The binder covers a largely hydrophobic patch on an ester cyclase from Gammaproteobacteria, spanning several strands, a short helix and nearby loops, with charged residues along its edge. All structures and binding effects here are model predictions, so experiments might show something different.

Target sequence: MPTNEEIVREACHVIWTEGQTDKVADYYAEDFQADYPMTNWGEGLEGVRNLAKEVRIGLPDYREEIKLLLDSGDYIIVELLIHGTHTGPLGNMPPTGKAVSFRDVTILKLRNGKIIEQRGLSDHLSLFQQLGVTAIPPAS

Starting binder, an 80-residue minibinder: SEVEELIEEFKEVLEKYGEEKDKLKRAVLYVKLMEIMTKLFIIFMYLAFGNPNSPEKQKEGQELYEQMVELEEELDRKRN

Here is the predicted structure of the unmutated complex.
């Protein structure tokens, strides 16, 4: 049986780096819930599939580098460095052509070998700067 | 103000983060730093984009943005 750490490492690789979104149910529970302040994960497995597809539309070479992983039993804490090149639309941002890397810190809860909860924070400021936003748009 | 309180809290947590050697405790402090920065970023977005006809709000947003960049640079130096 894979450990919770192995499950999380493999999900980062298979789902998020390789983009094999048809395999989401191998790693995530049907009742999966996410809590990210500025990222809409949607609901359950379909939410994960859709988000994984959306990030690859904006960043076709999207990949996740694990900088730190701490196994605390049912909880896994991960510090990711996310990489990509912004050549497609990403949310309301038209493509900028910029290569980006930014941190994401996340806490995953697992039950019975599946990820049931994920809470996290992305480094939005760093991403914002790298996309070339250096000044606030004029008022009028 | 809320912004001043958040910046002060960030700096306090950042000092603890810079001194902490235990990997788990350090990760917890880093999550707290990212939480505070996210709150500041939400306020920045409101100031910058929530008030398109207010030069005063946009000036506040620019000042906050510059402070946030300074805080992030300080974090990068401590992250090693």
């Amino acid at each position: 049986m894979p450990t919770n750490e192995e499950i999380v490492r493999e999900a980062c690789h298979v789902i998020w780096t390789e983009g094999q979104t048809d395999k989401v149910a191998d790693y995530y529970a049907e009742d999966f819930q996410a809590d990210y302040p500025m990222t809409n994960w949607g609901e359950g497995l379909e939410g994960v599939r859709n988000l994984a597809k959306e990030v690859r539309i904006g960043l076709p070479d999207y990949r996740e580098e694990i900088k730190l992983l701490l196994d605390s039993g049912d909880y896994i804490i991960v510090e990711l460095l996310i990489h990509g090149t912004h050549t497609g639309p990403l949310g309301n941002m038209p493509p900028t052509g910029k290569a980006v890397s930014f941190r994401d810190v996340t806490i995953l809860k697992l039950r019975n070998g599946k990820i049931i909860e994920q809470r996290g924070l992305s480094d939005h400021l760093s991403l914002f700067q790298q996309l070339g936003v250096t000044a606030i748009p004029p008022a009028s | 103000s809320e912004v001043e309180e958040l910046i002060e809290e960030f700096k306090e947590v950042l000092e603890k983060y810079g001194e902490e050697k235990d990997k788990l405790k350090r990760a917890v402090l880093y999550v707290k730093l990212m939480e505070i920065m996210t709150k500041l970023f939400i306020i920045f977005m409101y100031l910058a984009f929530g008030n398109p006809n207010s030069p005063e709000k946009q000036k506040e947003g620019q000042e906050l943005y510059e402070q946030m960049v300074e805080l992030e640079e300080e974090l990068d130096r401590k992250r090693n």

The binder meets this surface with its second and third helices. Every substitution is in the binder, and the residues it touches are the target's.

Binder Lys23 grazes the target's Leu70, while Ser54 sits in a loop with no lasting contact. Is the Lys23→Ser, Ser54→Asn mutant an improvement or a regression on the starting design?

Prediction: Neither; it performs on par. Ser23 still grazes Leu70 and Asn54 makes no lasting contact, so little changes at the interface. The starting design remains the best design so far.

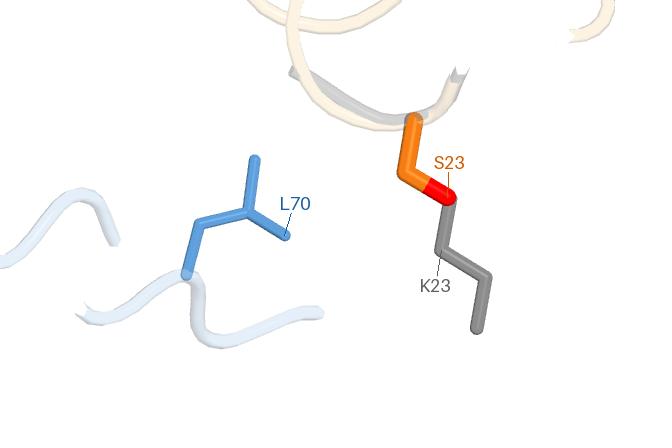
Lys23→Ser beside the target's Leu70, with the old side chain gray, the new one orange and target residues blue. These views use one predicted model apiece and draw its polar contacts as dashes; the text counts only contacts that most of the models share.

Thr38, in the binder's second helix, rests against the target's Pro37 and Leu121. How does Thr38→Arg bind compared with the best design so far?

Prediction: It is expected to bind more weakly, and is set aside. The mutant cannot be placed reliably on the target. A long, charged side chain probably fits poorly between these nonpolar neighbours.

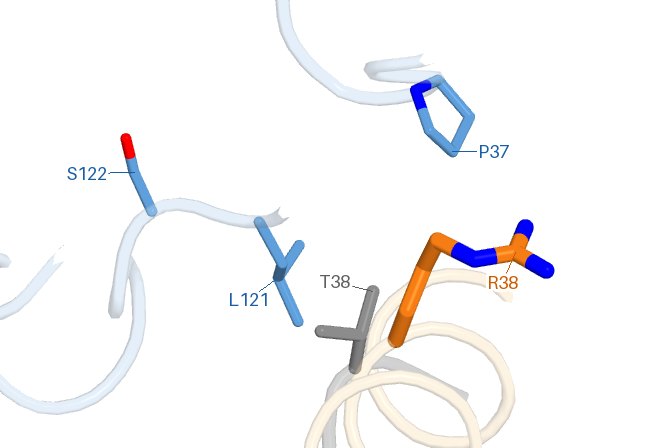
Thr38→Arg near the target's Pro37, Leu121 and Ser122.

One turn along, binder Ile42 lies against the target's Met38. What does Ile42→Met do to complex formation?

Prediction: Complex formation is predicted to be favoured, making this the best design so far. Met42 keeps the same partner, although binder Tyr65 loses a hydrogen bond to the backbone of the target's Val133. The contacts do not explain the gain; perhaps a flexible, unbranched chain settles more easily.

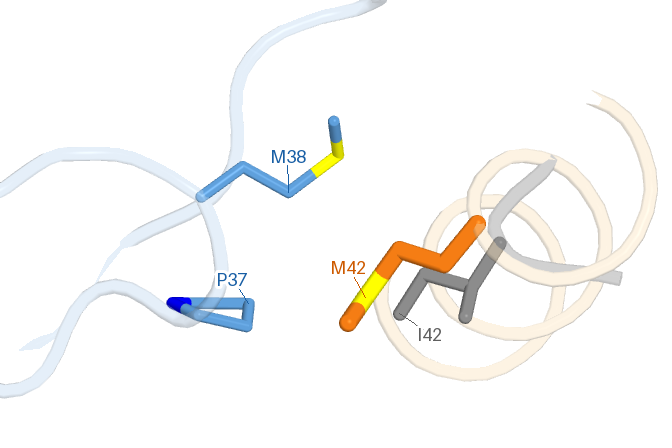
Ile42→Met near the target's Pro37 and Met38.

Binder Lys23 brushes Leu70, and Phe41 nestles among the target's Met38, His124, Leu125 and Phe128. With Lys23→Asp and Phe41→Ile, does binding go down?

Prediction: Yes, computed binding drops sharply, no dependable arrangement emerges, and the pair is discarded. Isoleucine probably cannot fill the space of the aromatic ring, though Asp23 may contribute.

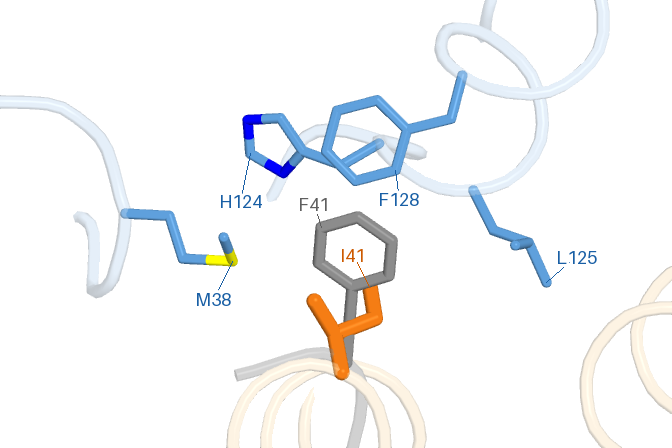
Phe41→Ile among the target's Met38, His124, Leu125 and Phe128.

Binder Met42 touches the target's Met38, and Phe49 touches Phe128 and Pro137. Would a Met42→Ile, Phe49→Tyr mutant lose grip?

Prediction: Yes, its modelled grip loosens greatly, so neither substitution stays. Ile42 still meets Met38, but Tyr49 keeps only Phe128. Elsewhere, binder Phe44 gains Ala135 and Tyr65 loses Phe128. Undoing the earlier gain at position 42 likely explains some of the loss, and the added hydroxyl may suit this nonpolar spot poorly.

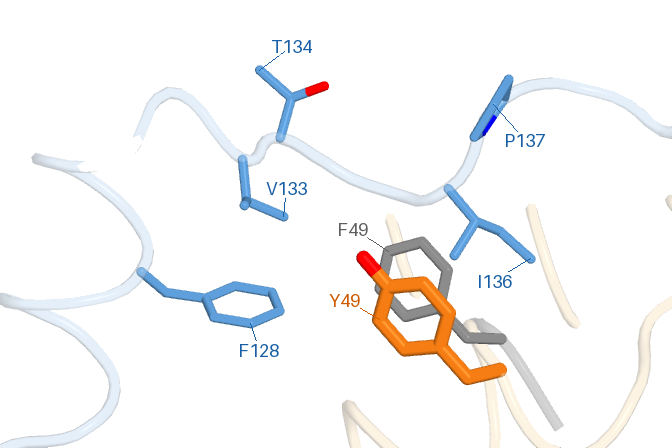
Phe49→Tyr near the target's Phe128, Ile136 and Pro137.

Binder Phe44 leans on the target's Phe128, while Glu72, in the third helix, sits near the like-charged Asp123. Is Phe44→Trp with Glu72→Ser an improvement or a regression?

Prediction: An improvement, and both enter the best design so far. Trp44 touches Pro137 as well as Phe128, and Ser72 just brushes Leu125, though binder Tyr65 loses Phe128. The larger ring, relief from charge repulsion, or both could be responsible.

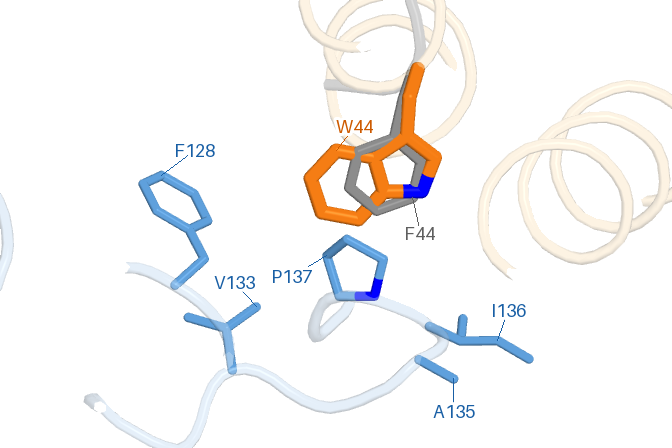
Phe44→Trp near the target's Phe128, Ile136 and Pro137.

Binder Trp44 now covers the target's Phe128 and Pro137, and Tyr65 lies on Leu125 and Ala135. How does the Trp44→Leu, Tyr65→Ile mutant bind by comparison?

Prediction: Far more weakly in the model, with no trustworthy placement, and it is dropped. Both replacements are hydrophobic, which suggests that ring size or shape matters at one or both positions.

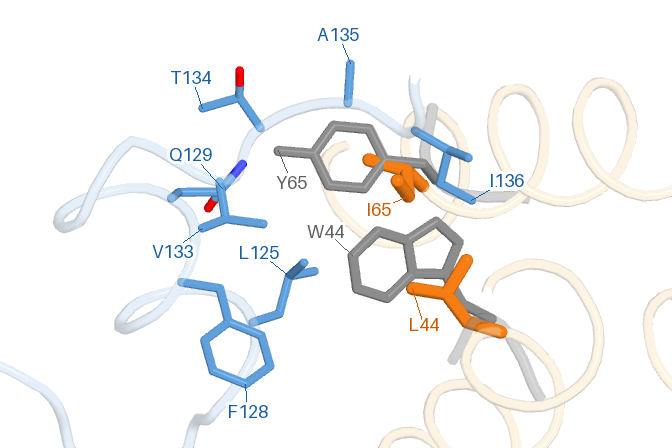
Tyr65→Ile and Trp44→Leu near the target's Leu125, Phe128 and Ala135.

Binder Thr38 contacts the target's Pro37, Met38 and Leu121, and Met68 contacts Leu125. How do Thr38→Asp and Met68→Lys affect complex formation?

Prediction: It is predicted to be strongly disfavoured, and the pair is rejected. The binder's position becomes uncertain. Each substitution puts a charge against nonpolar side chains, where shedding water is probably costly.

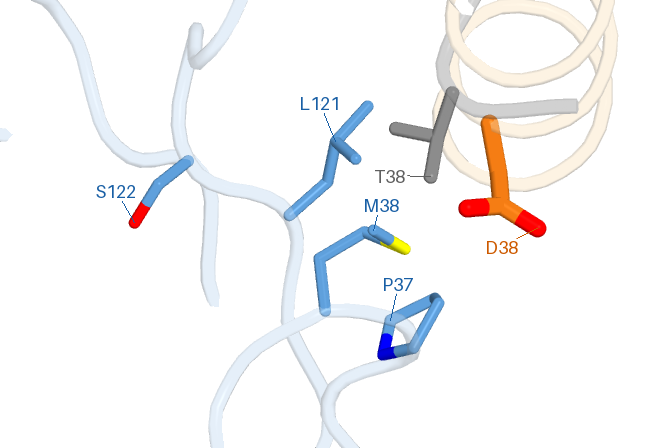
Thr38→Asp near the target's Pro37, Met38 and Leu121.

Binder Tyr65 rests on the target's Leu125 and Ala135, while Val69 skims Leu125 and Gln129. With Tyr65→Phe and Val69→Arg, does binding go down?

Prediction: Yes, predicted binding falls steeply, and neither is kept. Phe65 holds Leu125 and trades Ala135 for Gln129, while Arg69 skims the same residues as valine. These small shifts hardly explain the loss; the missing hydroxyl or the new charge may matter.

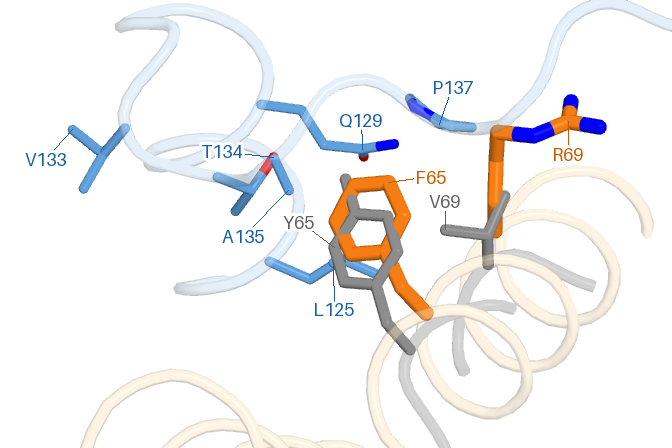
Tyr65→Phe and Val69→Arg near the target's Leu125, Gln129 and Ala135.

In the binder's third helix, Gln62 touches the target's Ala135, and Arg79 lies against the like-charged Arg103. Would a Gln62→Trp, Arg79→Glu mutant lose grip?

Prediction: Yes, its computed grip is much looser, without a reliable bound structure, so it is set aside. Glutamate would seem to complement Arg103, but tryptophan may crowd the target's loop, and their effects cannot be separated.

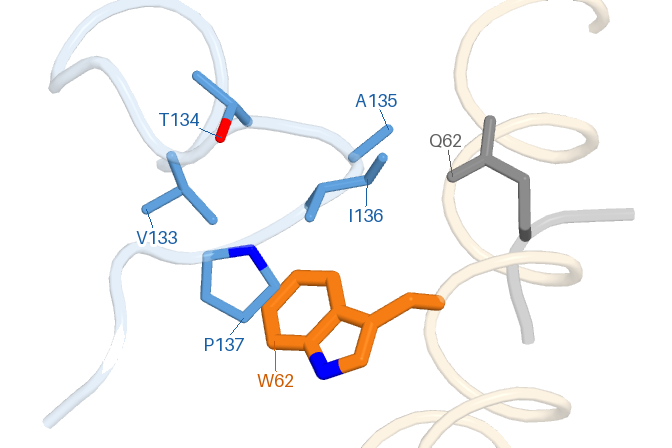
Gln62→Trp near the target's Thr134, Ala135 and Ile136.

Binder Trp44 lies over the target's Phe128 and Pro137, and Val69 lightly touches Leu125 and Gln129. Is Trp44→Lys with Val69→Ser an improvement or a regression?

Prediction: A large regression, with no convincing placement, and it is discarded. Lysine offers a thin, charged chain in place of a broad ring, a likely cost, although Ser69 may share the blame.

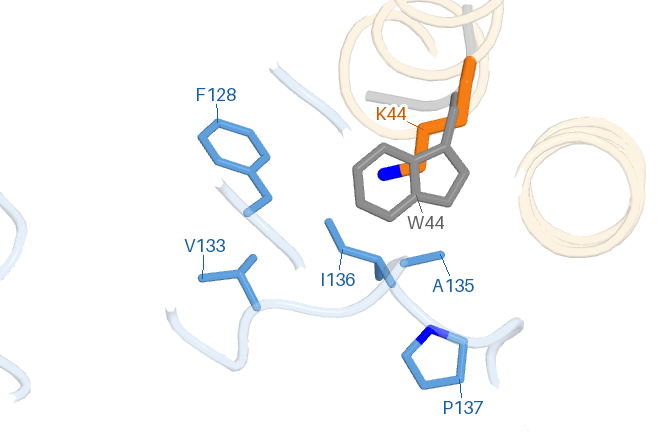
Trp44→Lys near the target's Phe128, Ile136 and Pro137.

Glu35, in the binder's second helix, only just reaches the target's Leu121. How does Glu35→His bind compared with the best design so far?

Prediction: It is expected to bind much more weakly and is not kept. His35 actually sits more closely against Leu121, so added contact is no guarantee of a gain. The lost negative charge may be what counts.

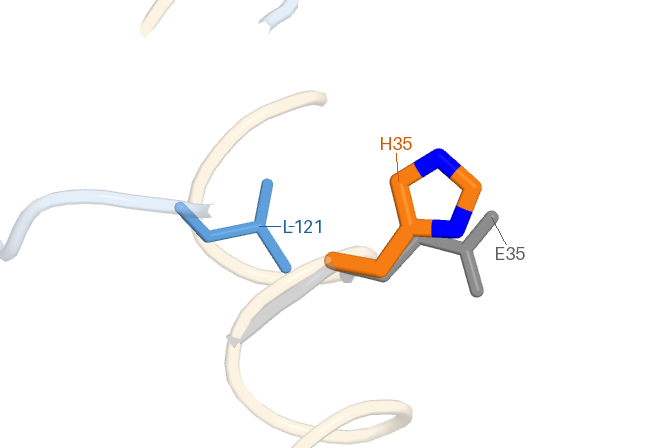
Glu35→His beside the target's Leu121.

Binder Thr38 sits against the target's Pro37, Met38 and Leu121, and Arg79 against Arg103. What do Thr38→Val and Arg79→Leu do to complex formation?

Prediction: It is predicted to be disfavoured, and both are dropped. Val38 and Leu79 keep the same partners and the repulsion with Arg103 disappears, so the contacts leave this unexplained. Threonine's hydroxyl or arginine's reach could be useful.

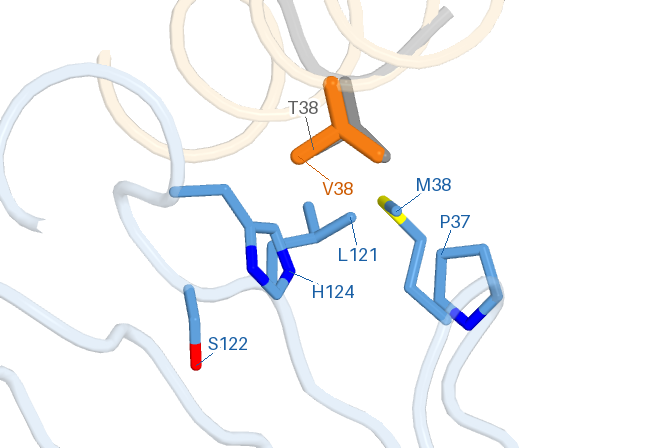
Thr38→Val near the target's Pro37, Met38 and Leu121.

Binder Tyr30 lies on the target's strands at Glu79 and Val105, and Glu35 grazes Leu121. With Tyr30→Trp and Glu35→Gln, does binding go down?

Prediction: Yes, modelled binding drops heavily, the arrangement becomes uncertain, and the pair is rejected. Tryptophan may be too bulky here, and glutamine, like histidine before it, removes the negative charge at position 35.

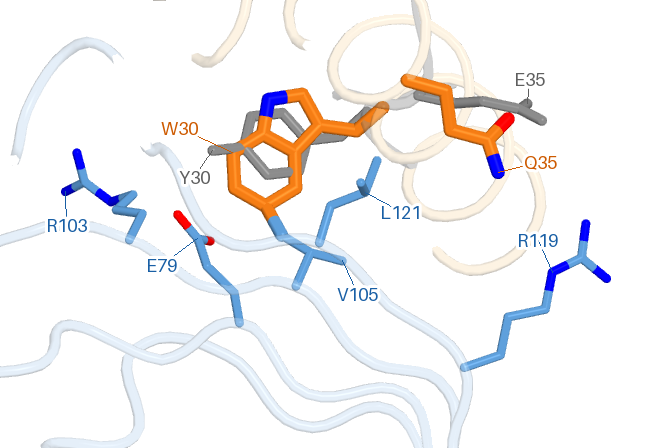
Tyr30→Trp and Glu35→Gln near the target's Glu79, Val105, Arg119 and Leu121.

Binder Tyr65 touches the target's Leu125 and Ala135, and Arg79 touches Arg103. Would a Tyr65→Val, Arg79→Ala mutant lose grip?

Prediction: Yes, its predicted grip loosens greatly, and it is left behind. Val65 touches Ile136 instead, and Ala79 has no lasting partner. Binder Tyr30, Met34 and Phe49 also lose the target's Glu79, Ser122 and Pro137, respectively. Shortening both side chains may unsettle how the whole binder sits.

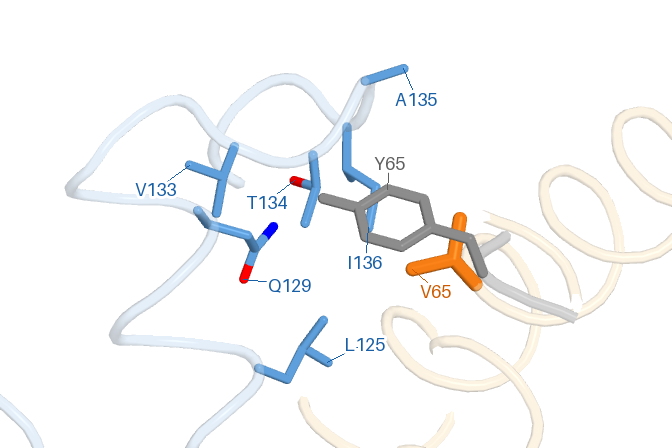
Tyr65→Val near the target's Leu125, Ala135 and Ile136.

Val28 and Lys32, in the binder's second helix, have no lasting contact with the target. Is Val28→Ile with Lys32→Arg an improvement or a regression?

Prediction: An improvement, giving a new best design so far. Ile28 just reaches the target's Ile77, while Arg32 remains out of contact. So light a touch explains little; the pair may instead steady the binder's helix.

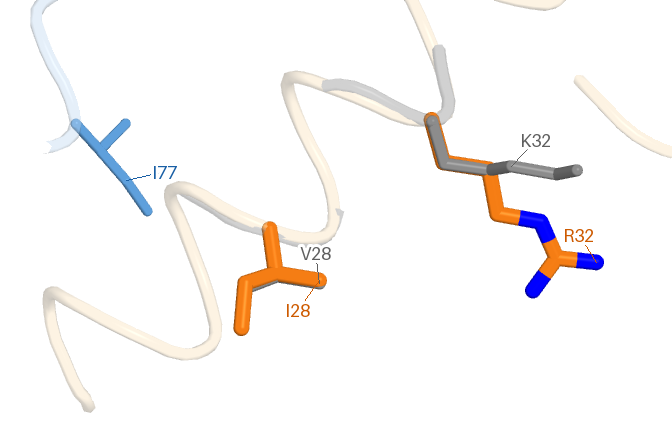
Val28→Ile and Lys32→Arg, with the target's Ile77.

Binder Ala48 touches the target's Ile136, while Pro55, early in the third helix, has no regular partner. How does the Ala48→Phe, Pro55→Glu mutant bind by comparison?

Prediction: It is expected to bind more tightly, and becomes the best design so far. Phe48 spreads across Thr134, Ala135 and Ile136, while Glu55 stays out of contact. Binder Phe49 picks up Phe128 as Trp44 loses it, and Tyr65 gains a hydrogen bond to Gln129. Fuller coverage of the loop is a plausible cause, though Glu55 may help indirectly.

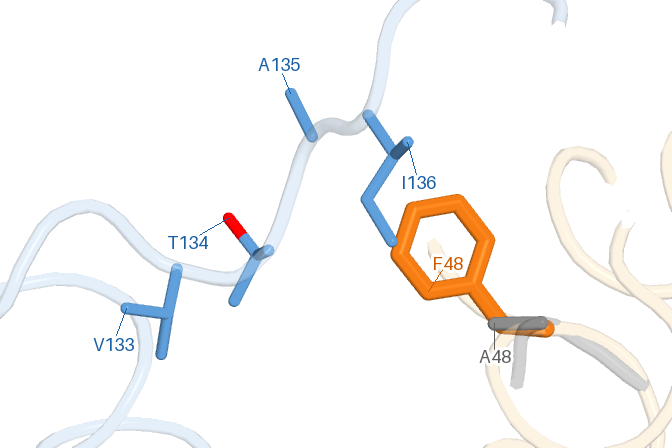
Ala48→Phe near the target's Thr134, Ala135 and Ile136.

Binder Ala27 skims the target's Leu70, Ile77 and Glu79, while binder Arg79 lies against Arg103. How do Ala27→Ile and Arg79→Glu affect complex formation?

Prediction: It is predicted to be strongly disfavoured, and neither stays. Ile27 presses on Ile77, and the new glutamate forms a salt bridge with Arg103. Binder Tyr30 shifts from the target's Glu79 to Arg103, making a hydrogen bond, and Val31 loses Ile107. Extra bulk at position 27 may displace the helix, but the glutamate could also be responsible.

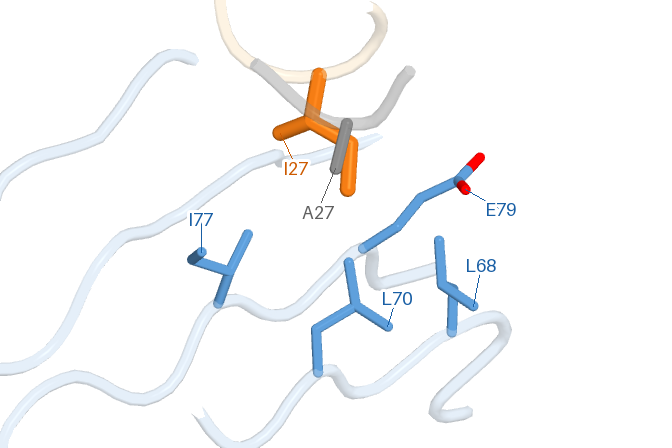
Ala27→Ile near the target's Leu70, Ile77 and Glu79.

Binder Lys23 rests on the target's Leu70, while Tyr65 lies against Leu125, Gln129 and Thr134 and hydrogen-bonds to the latter two. With Lys23→Glu and Tyr65→Phe, does binding go down?

Prediction: Yes, computed binding drops, and the pair is not kept. Glu23 touches Leu68 and Leu70, and binder Trp44 regains Phe128, but Phe65 keeps only Leu125 and Thr134. Losing the hydrogen bonds is a likely cost, though the charge reversal may contribute.

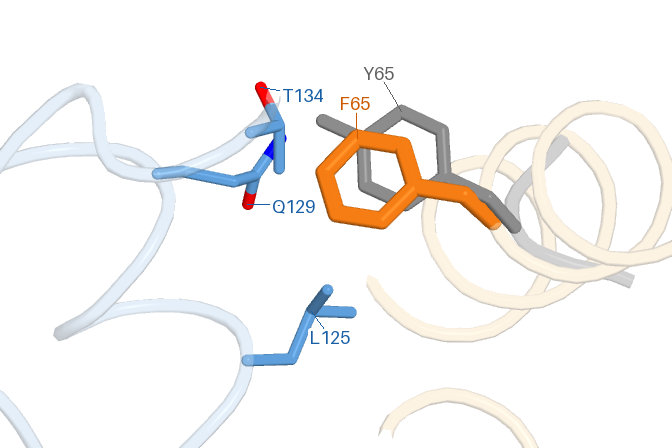
Tyr65→Phe near the target's Leu125, Gln129 and Thr134.

The best design overall carries Val28→Ile, Lys32→Arg, Ile42→Met, Phe44→Trp, Ala48→Phe, Pro55→Glu and Glu72→Ser. It is predicted to bind far better than the start, with a confidently modelled interface.

Final binder: SEVEELIEEFKEVLEKYGEEKDKLKRAILYVRLMEIMTKLFMIWMYLFFGNPNSEEKQKEGQELYEQMVELSEELDRKRN

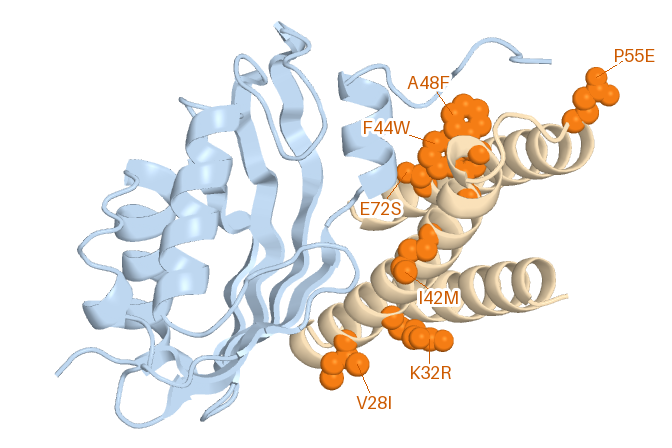
The final complex, with the target pale blue, the binder pale orange and side chains that differ from the start as orange spheres.

What does this target want from a binder? The predictions favour broad aromatic coverage of its helix and adjoining loop: binder Phe41 among Met38, His124, Leu125 and Phe128, Phe49 on Phe128, and Trp44 and Phe48 along the stretch from Thr134 to Ile136. Binder Tyr65 adds a ring against Leu125 and hydrogen bonds to Gln129 and Thr134. Flexible methionines suit binder positions 42 and 68, while Tyr30, Val31 and Met34 cover the strands around the target's Val105.

The predictions also favour small, uncharged threonine at binder position 38, and glutamate at 35, which in the final design pairs with the target's Arg119. They lean against charges facing nonpolar patches, smaller replacements for the aromatic rings, and added bulk at binder positions 27, 30 and 62, although most of this evidence comes from paired substitutions. A neutral residue at binder position 72, near the target's Asp123, appears suitable, yet no mutant that removes the like-charge pairing of binder Arg79 with the target's Arg103 is predicted to bind better.